Q: Which surface of the target does this binder cover? The target is small ribosomal subunit protein bS6 from Leptospiraceae, and the binder is a 78-residue minibinder.

Target: MRNYEITAVYRTNAVEETRNSFKDILSKNGVAVQSEEDWGNKRLWHHVDGEENGFYHHFKCNAEPSSIAKIENDAKLNLNILKAMVIRQNG

Starting binder: HLTPEEREAAKRILQEMGIGFRRMVRAINRLIRENPSLSDEEADRLNDFLADLFVYLFVLAHKYAGPDFEFDFEPYAQ

The two are predicted to dock like this:
Amino acid sequence: MRNYEITAVYRTNAVEETRNSFKDILSKNGVAVQSEEDWGNKRLWHHVDGEENGFYHHFKCNAEPSSIAKIENDAKLNLNILKAMVIRQNG
Amino acid sequence: HLTPEEREAAKRILQEMGIGFRRMVRAINRLIRENPSLSDEEADRLNDFLADLFVYLFVLAHKYAGPDFEFDFEPYAQ
Repeated sequence: MRNYEITAVYRTNAVEETRNSFKDILSKNGVAVQSEEDWGNKRLWHHVDGEENGFYHHFKCNAEPSSIAKIENDAKLNLNILKAMVIRQNG
Repeated sequence: HLTPEEREAAKRILQEMGIGFRRMVRAINRLIRENPSLSDEEADRLNDFLADLFVYLFVLAHKYAGPDFEFDFEPYAQ
């Protein structure tokens, strides 16, 4: 298992149910969440359906490397999850 | 944790990276527009790369400049 940071970005009109769905994706794929932090509404990389902001949710976690692709693929199935970006920690 | 001097330097570097990101978005949009033979899948991969990079800039900003840091996009809005 390795340490990761995961940054999920949700549509602002569905934050709570989308948060719960993403945390279920993490749990289903054996991710051990060490901490999580709400970063709130921040700009998106471009307008998505007229929206300029998304809700950013940050995790520090421990997981098997093989789980990462599964998390990213499962997140794409939920249209309210705009992005799930994973960064491997080295320290 | 960063010293105040290190944090101010990080803020300056991050603002420069934001400007660079905007230039890259413009270049990639031009590439997609000017190459109609690009498949939808190839265009999606380029846009996904931009999305990853943008989110990563916010991760770096939170980590090194603090939660109150905001990118100044005014230079690219002109």

A: It covers a face of the target's strands and an adjoining loop, mainly with its second helix. All structures and binding outcomes here come from computation, not measurement. Each step alters the working design, the best so far.

Q: What does V55->E do, in helix 2?

A: It is predicted to be very harmful. The valine rests against target T7, W45 and M85, and with glutamate no reliable pose emerges. Burying a charge there is probably costly.

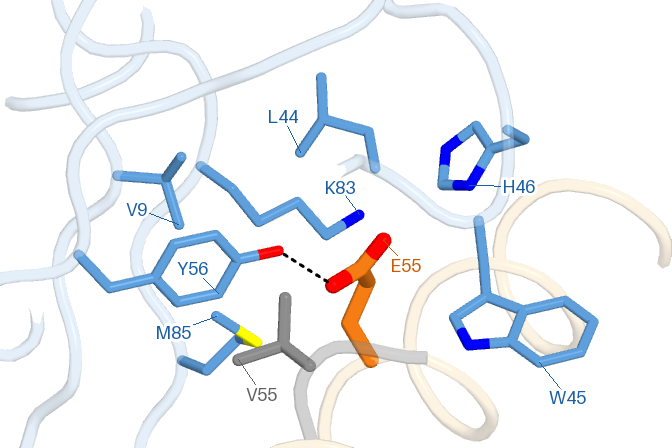
V55->E near target W45, K83 and M85, with the old side chain gray, the new one orange and target residues blue. Here and below, any dashes link polar atoms that lie close in one sampled model; some don't hold up in repeat predictions, and the text doesn't count them.

Q: And D52->L + Y56->E + F73->L?

A: The predicted effect is negative. Binder D52 forms a salt bridge with target K83, binder Y56 touches target M85 and I87, and binder F73 meets target R43. The variant cannot be placed confidently, and no single change can be blamed.

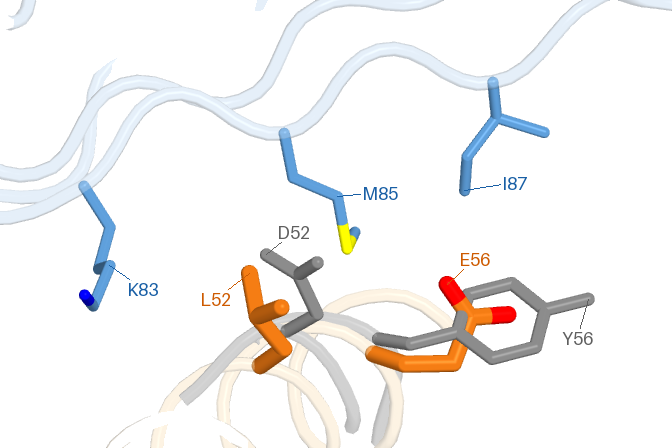
Y56->E and D52->L beside target K83, M85 and I87.

Q: What about F54->Q, in helix 2?

A: It is predicted to strengthen binding and enters the working design. Phenylalanine lies against target R43, L44 and W45; glutamine touches L44 and H46 and hydrogen-bonds to the backbone of W45 and H46. Binder F21, V25 and N47 also gain contact with target H46, though some nonpolar contacts elsewhere go. Removing the ring may let this loop fit better.

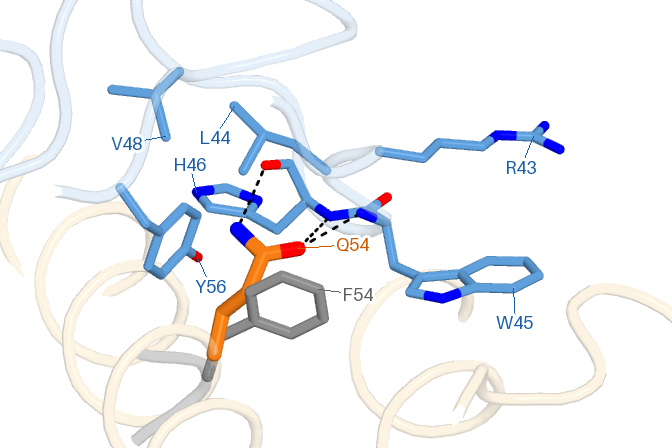
F54->Q by target L44, W45 and H46.

Q: How does Y56->F fare in the binder?

A: It is predicted to be harmless, but is not kept. Either ring covers target M85 and I87, suggesting the hydroxyl adds little.

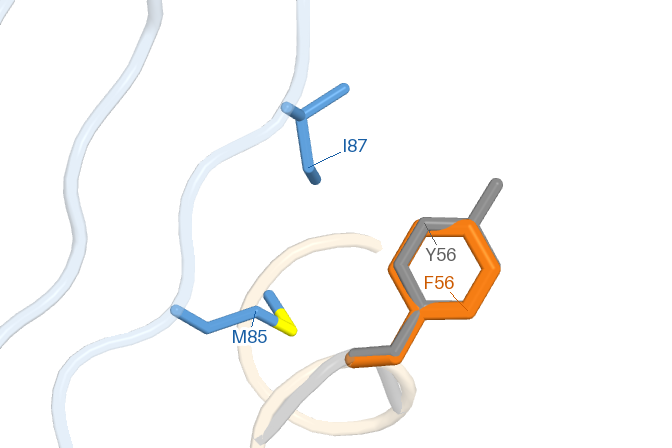
Y56->F against target M85 and I87.

Q: And D52->S?

A: The predicted effect is neutral, so aspartate stays. A hydrogen bond replaces the salt bridge to target K83, so an uncharged polar partner may suffice.

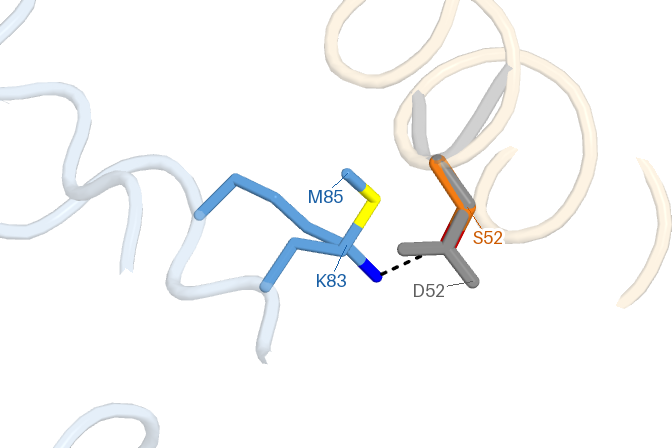
D52->S near target K83 and M85.

Q: What about D72->W, in a binder loop?

A: It is expected neither to help nor to hurt, and is set aside. Aspartate only grazes target W45, and tryptophan finds no lasting partner.

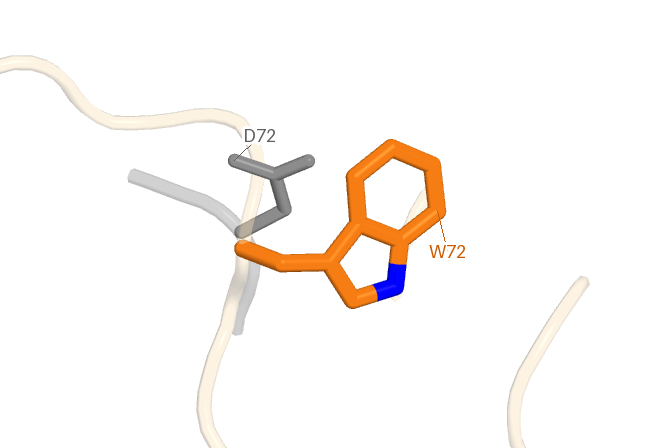
D72->W, with no target residue near enough to draw.

Q: What comes of R22->I + Q54->H + V55->L?

A: The set is predicted to weaken binding greatly. It replaces an arginine touching target W45, the glutamine bonded to the target loop, and a valine seated on target T7, K83 and M85. Leucine or histidine might crowd the interface, but without a dependable pose the cause stays open.

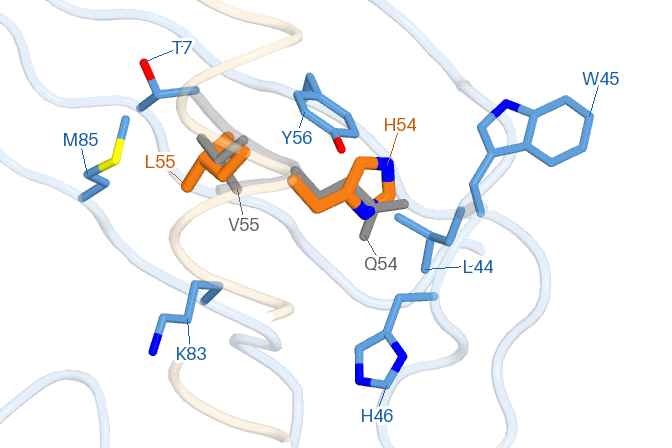
V55->L and Q54->H among target T7, H46 and M85.

Q: And A51->T, in helix 2?

A: It is level by the score and is not adopted. Threonine keeps alanine's contact with target K83, reaches target V48 and hydrogen-bonds to target H46. Binder D48 loses its salt bridge to K83, perhaps cancelling the gain.

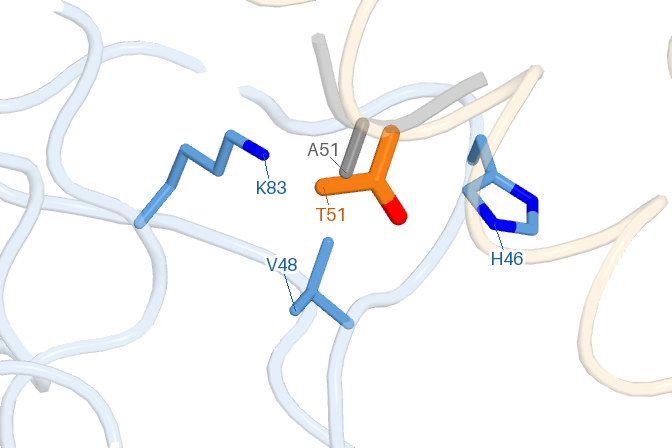
A51->T with target H46, V48 and K83.

Q: What does F58->Q do, further along that helix?

A: It is predicted to be helpful and is carried forward. Both side chains lie against target K42 and Y56, so the contacts do not explain the gain. A slimmer, polar group may better suit a site beside lysine.

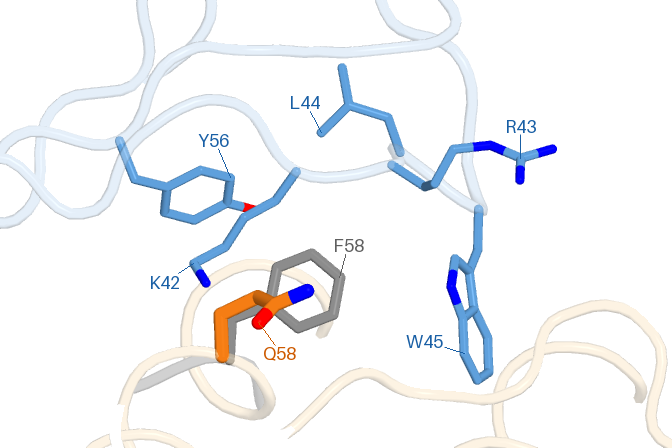
F58->Q beside target K42 and Y56.

Q: How about I19->W, in helix 1?

A: The predicted effect is neutral, and isoleucine remains. Neither residue holds a steady contact with the target.

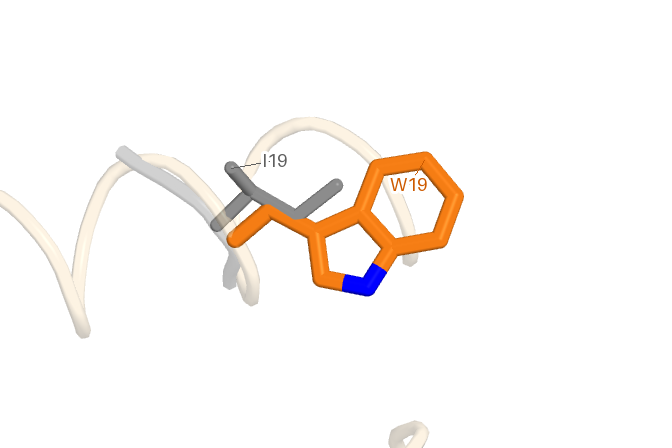
I19->W, with no target residue within drawing range.

Q: And Q54->A + F71->I + F73->R?

A: Together they are predicted to be harmless, but are not kept. Alanine touches target W45 and H46 without glutamine's hydrogen bonds. In the binder loop, I71 stays on target W45, while R73 leaves it and just brushes target R43. Binder Q58 gains a bond to the R43 backbone, which may compensate; alternatively, lacking a bulky ring may be what counts at binder position 54.

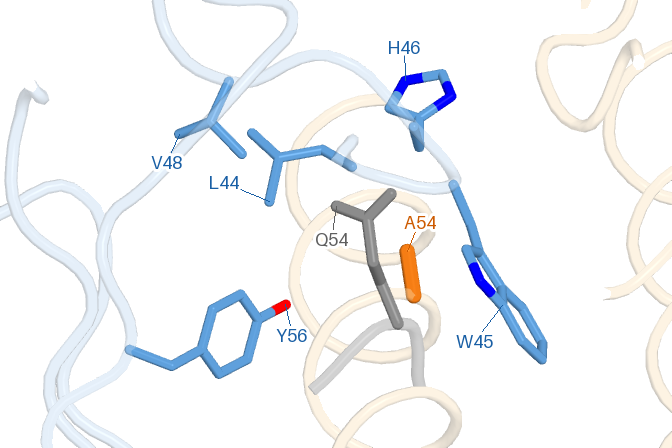
Q54->A by target L44, W45 and H46.

Q: What about N47->G, in helix 2?

A: It ties by the score, so asparagine stays. Packing against target H46 goes, but the hydrogen bond survives, since it uses the binder's backbone.

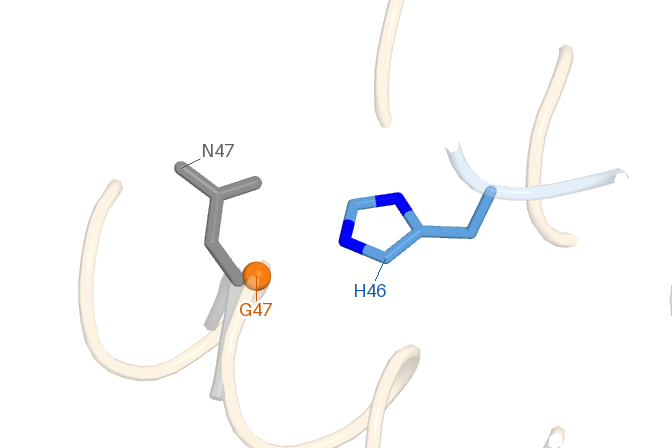
N47->G next to target H46.

Q: And V25->K, in helix 1?

A: The predicted effect is positive, and lysine joins the working design. Valine scarcely reaches target W45 and H46, whereas lysine lies against H46 and hydrogen-bonds to it, probably thanks to its length. Binder V55 also picks up target V9.

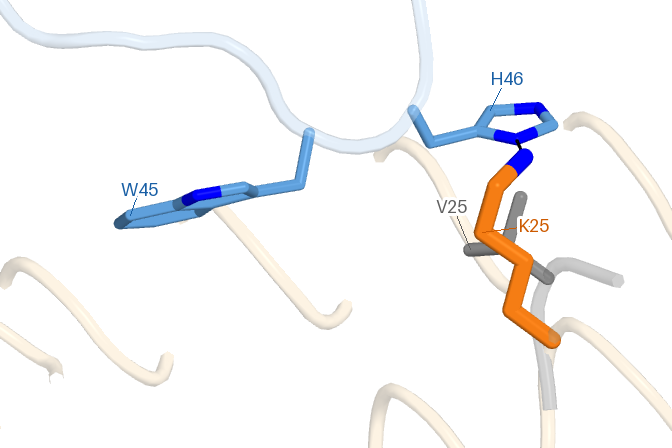
V25->K near target W45 and H46.

Q: How does V55->R fare?

A: It is expected to hurt badly. Valine nestles among target T7, V9, Y56, K83 and M85; arginine retains only K83 and M85, and the binder shifts. Together with the glutamate result, this suggests a site suited to a compact, nonpolar side chain.

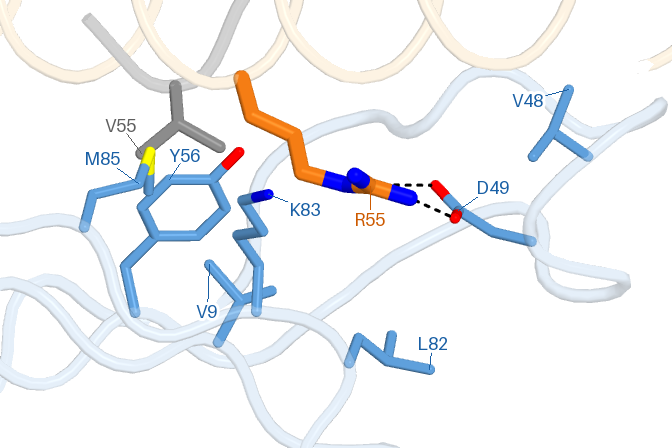
V55->R among target V9, Y56, K83 and M85.

Q: What of R22->I + D52->T + F73->L?

A: This variant is superior by the score, and all three changes are kept. Binder R22 has no stable contact by now, while isoleucine meets target W45. Threonine trades the salt bridge to target K83 for a hydrogen bond and touches target M85. Leucine stays on W45, binder A77 joins it, and binder E74 pairs with target R43. Nonpolar cover around W45 may contribute, but no change is isolated. R22->I and F73->L also appear in earlier losing sets, so a set's result need not apply to each member.

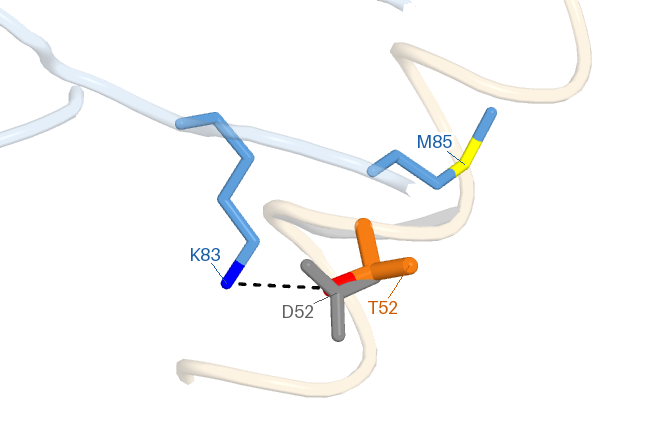
D52->T beside target K83 and M85.

Q: And L50->N + Q58->W + L73->F?

A: The predicted effect is strongly negative. Binder positions 50 and 73 still touch target H46 and W45, respectively. Tryptophan keeps target K42 and Y56, adding W45 and a bond to the R43 backbone. However, binder E74 and A77 lose target W45, and binder F21 loses target H46. The added bulk may displace neighbours, though any of the changes could be responsible.

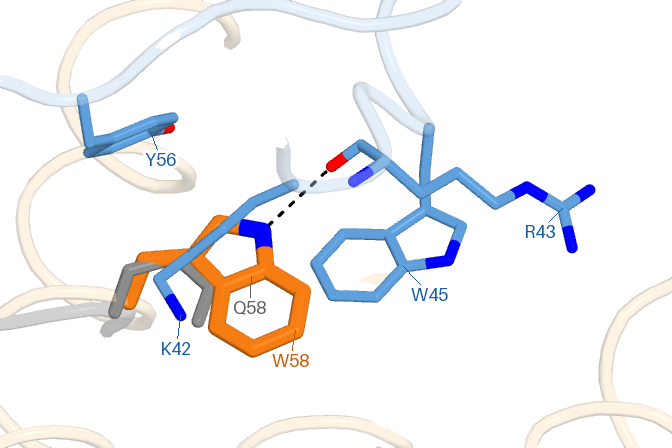
Q58->W with target K42, R43, W45 and Y56.

Q: What about F21->L + D48->N + L50->F?

A: They are predicted to weaken binding sharply. Binder position 21 leaves target H46, and position 48 loses its salt bridge to target K83. The new phenylalanine touches target W45 as well as H46, but binder K25, N47 and Q54 each lose a contact with H46. Disturbed packing, the lost charge or both could explain it.

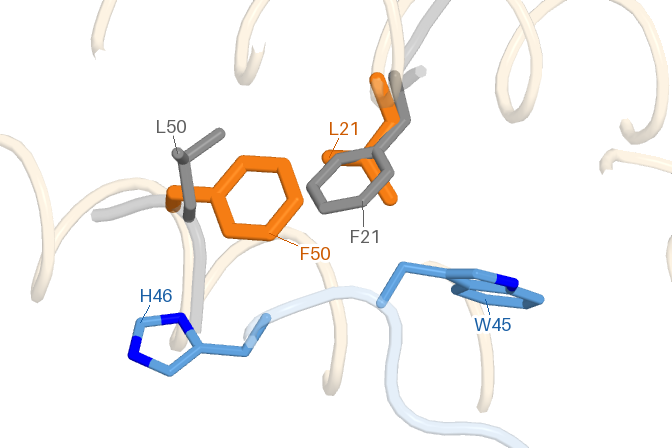
L50->F and F21->L around target W45 and H46.

Q: And N47->Q?

A: It is predicted to be harmless and is left out. Glutamine keeps the backbone bond to target H46 and adds another hydrogen bond there, with no evident benefit.

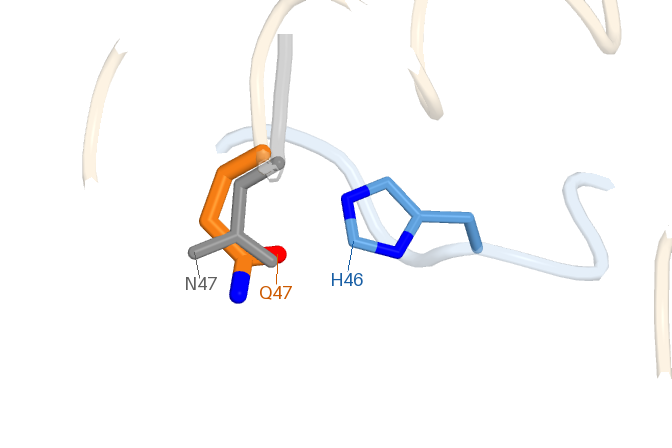
N47->Q beside target H46.

Q: What does E74->W do, in the binder loop?

A: The predicted effect is neutral, so glutamate stays. Tryptophan still touches target W45 and swaps the salt bridge with target R43 for packing, apparently an even trade.

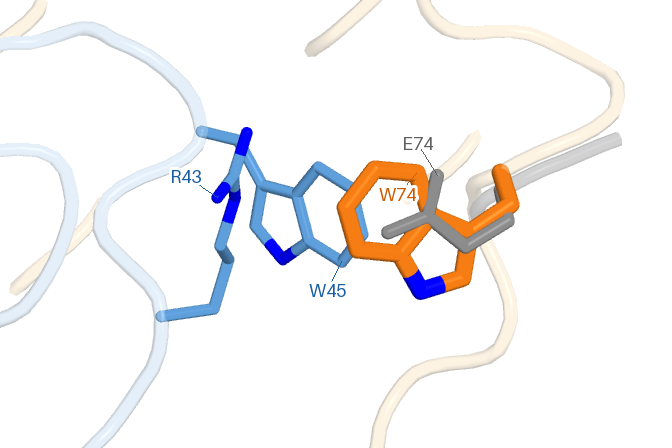
E74->W near target R43 and W45.

Q: Which design comes out best overall?

A: The one carrying R22->I + V25->K + D52->T + F54->Q + F58->Q + F73->L. It is far superior to the start by the score, and its interface is predicted with confidence.

Its sequence: HLTPEEREAAKRILQEMGIGFIRMKRAINRLIRENPSLSDEEADRLNDFLATLQVYLQVLAHKYAGPDFEFDLEPYAQ

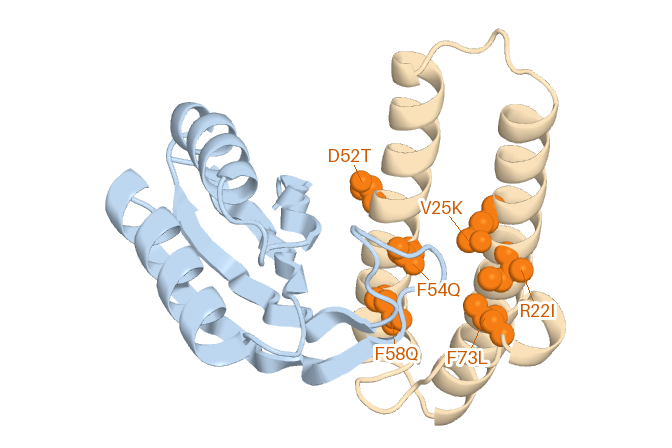
The whole final complex, with the target pale blue, the binder pale orange and side chains that differ from the start as orange spheres.

Q: What does this target want from a binder?

A: Over the strands, the predictions favor a compact, nonpolar valine at binder position 55 and an aromatic ring at 56 against target M85 and I87. Polar residues flank them: binder D48 and a hydrogen-bonding residue at 52 meet target K83, and glutamine is preferred to phenylalanine at binder positions 54 and 58. Binder V59 and H62 meet target W39, and binder K63 pairs with target E5, though no step tests these.

On the target loop, the favored design surrounds W45 with nonpolar binder I22, L73 and A77, and H46 with binder F21, K25, N47, L50 and Q54. The predictions argue most clearly against either charge at binder position 55 and, less certainly, against large rings at 50, 54 and 58.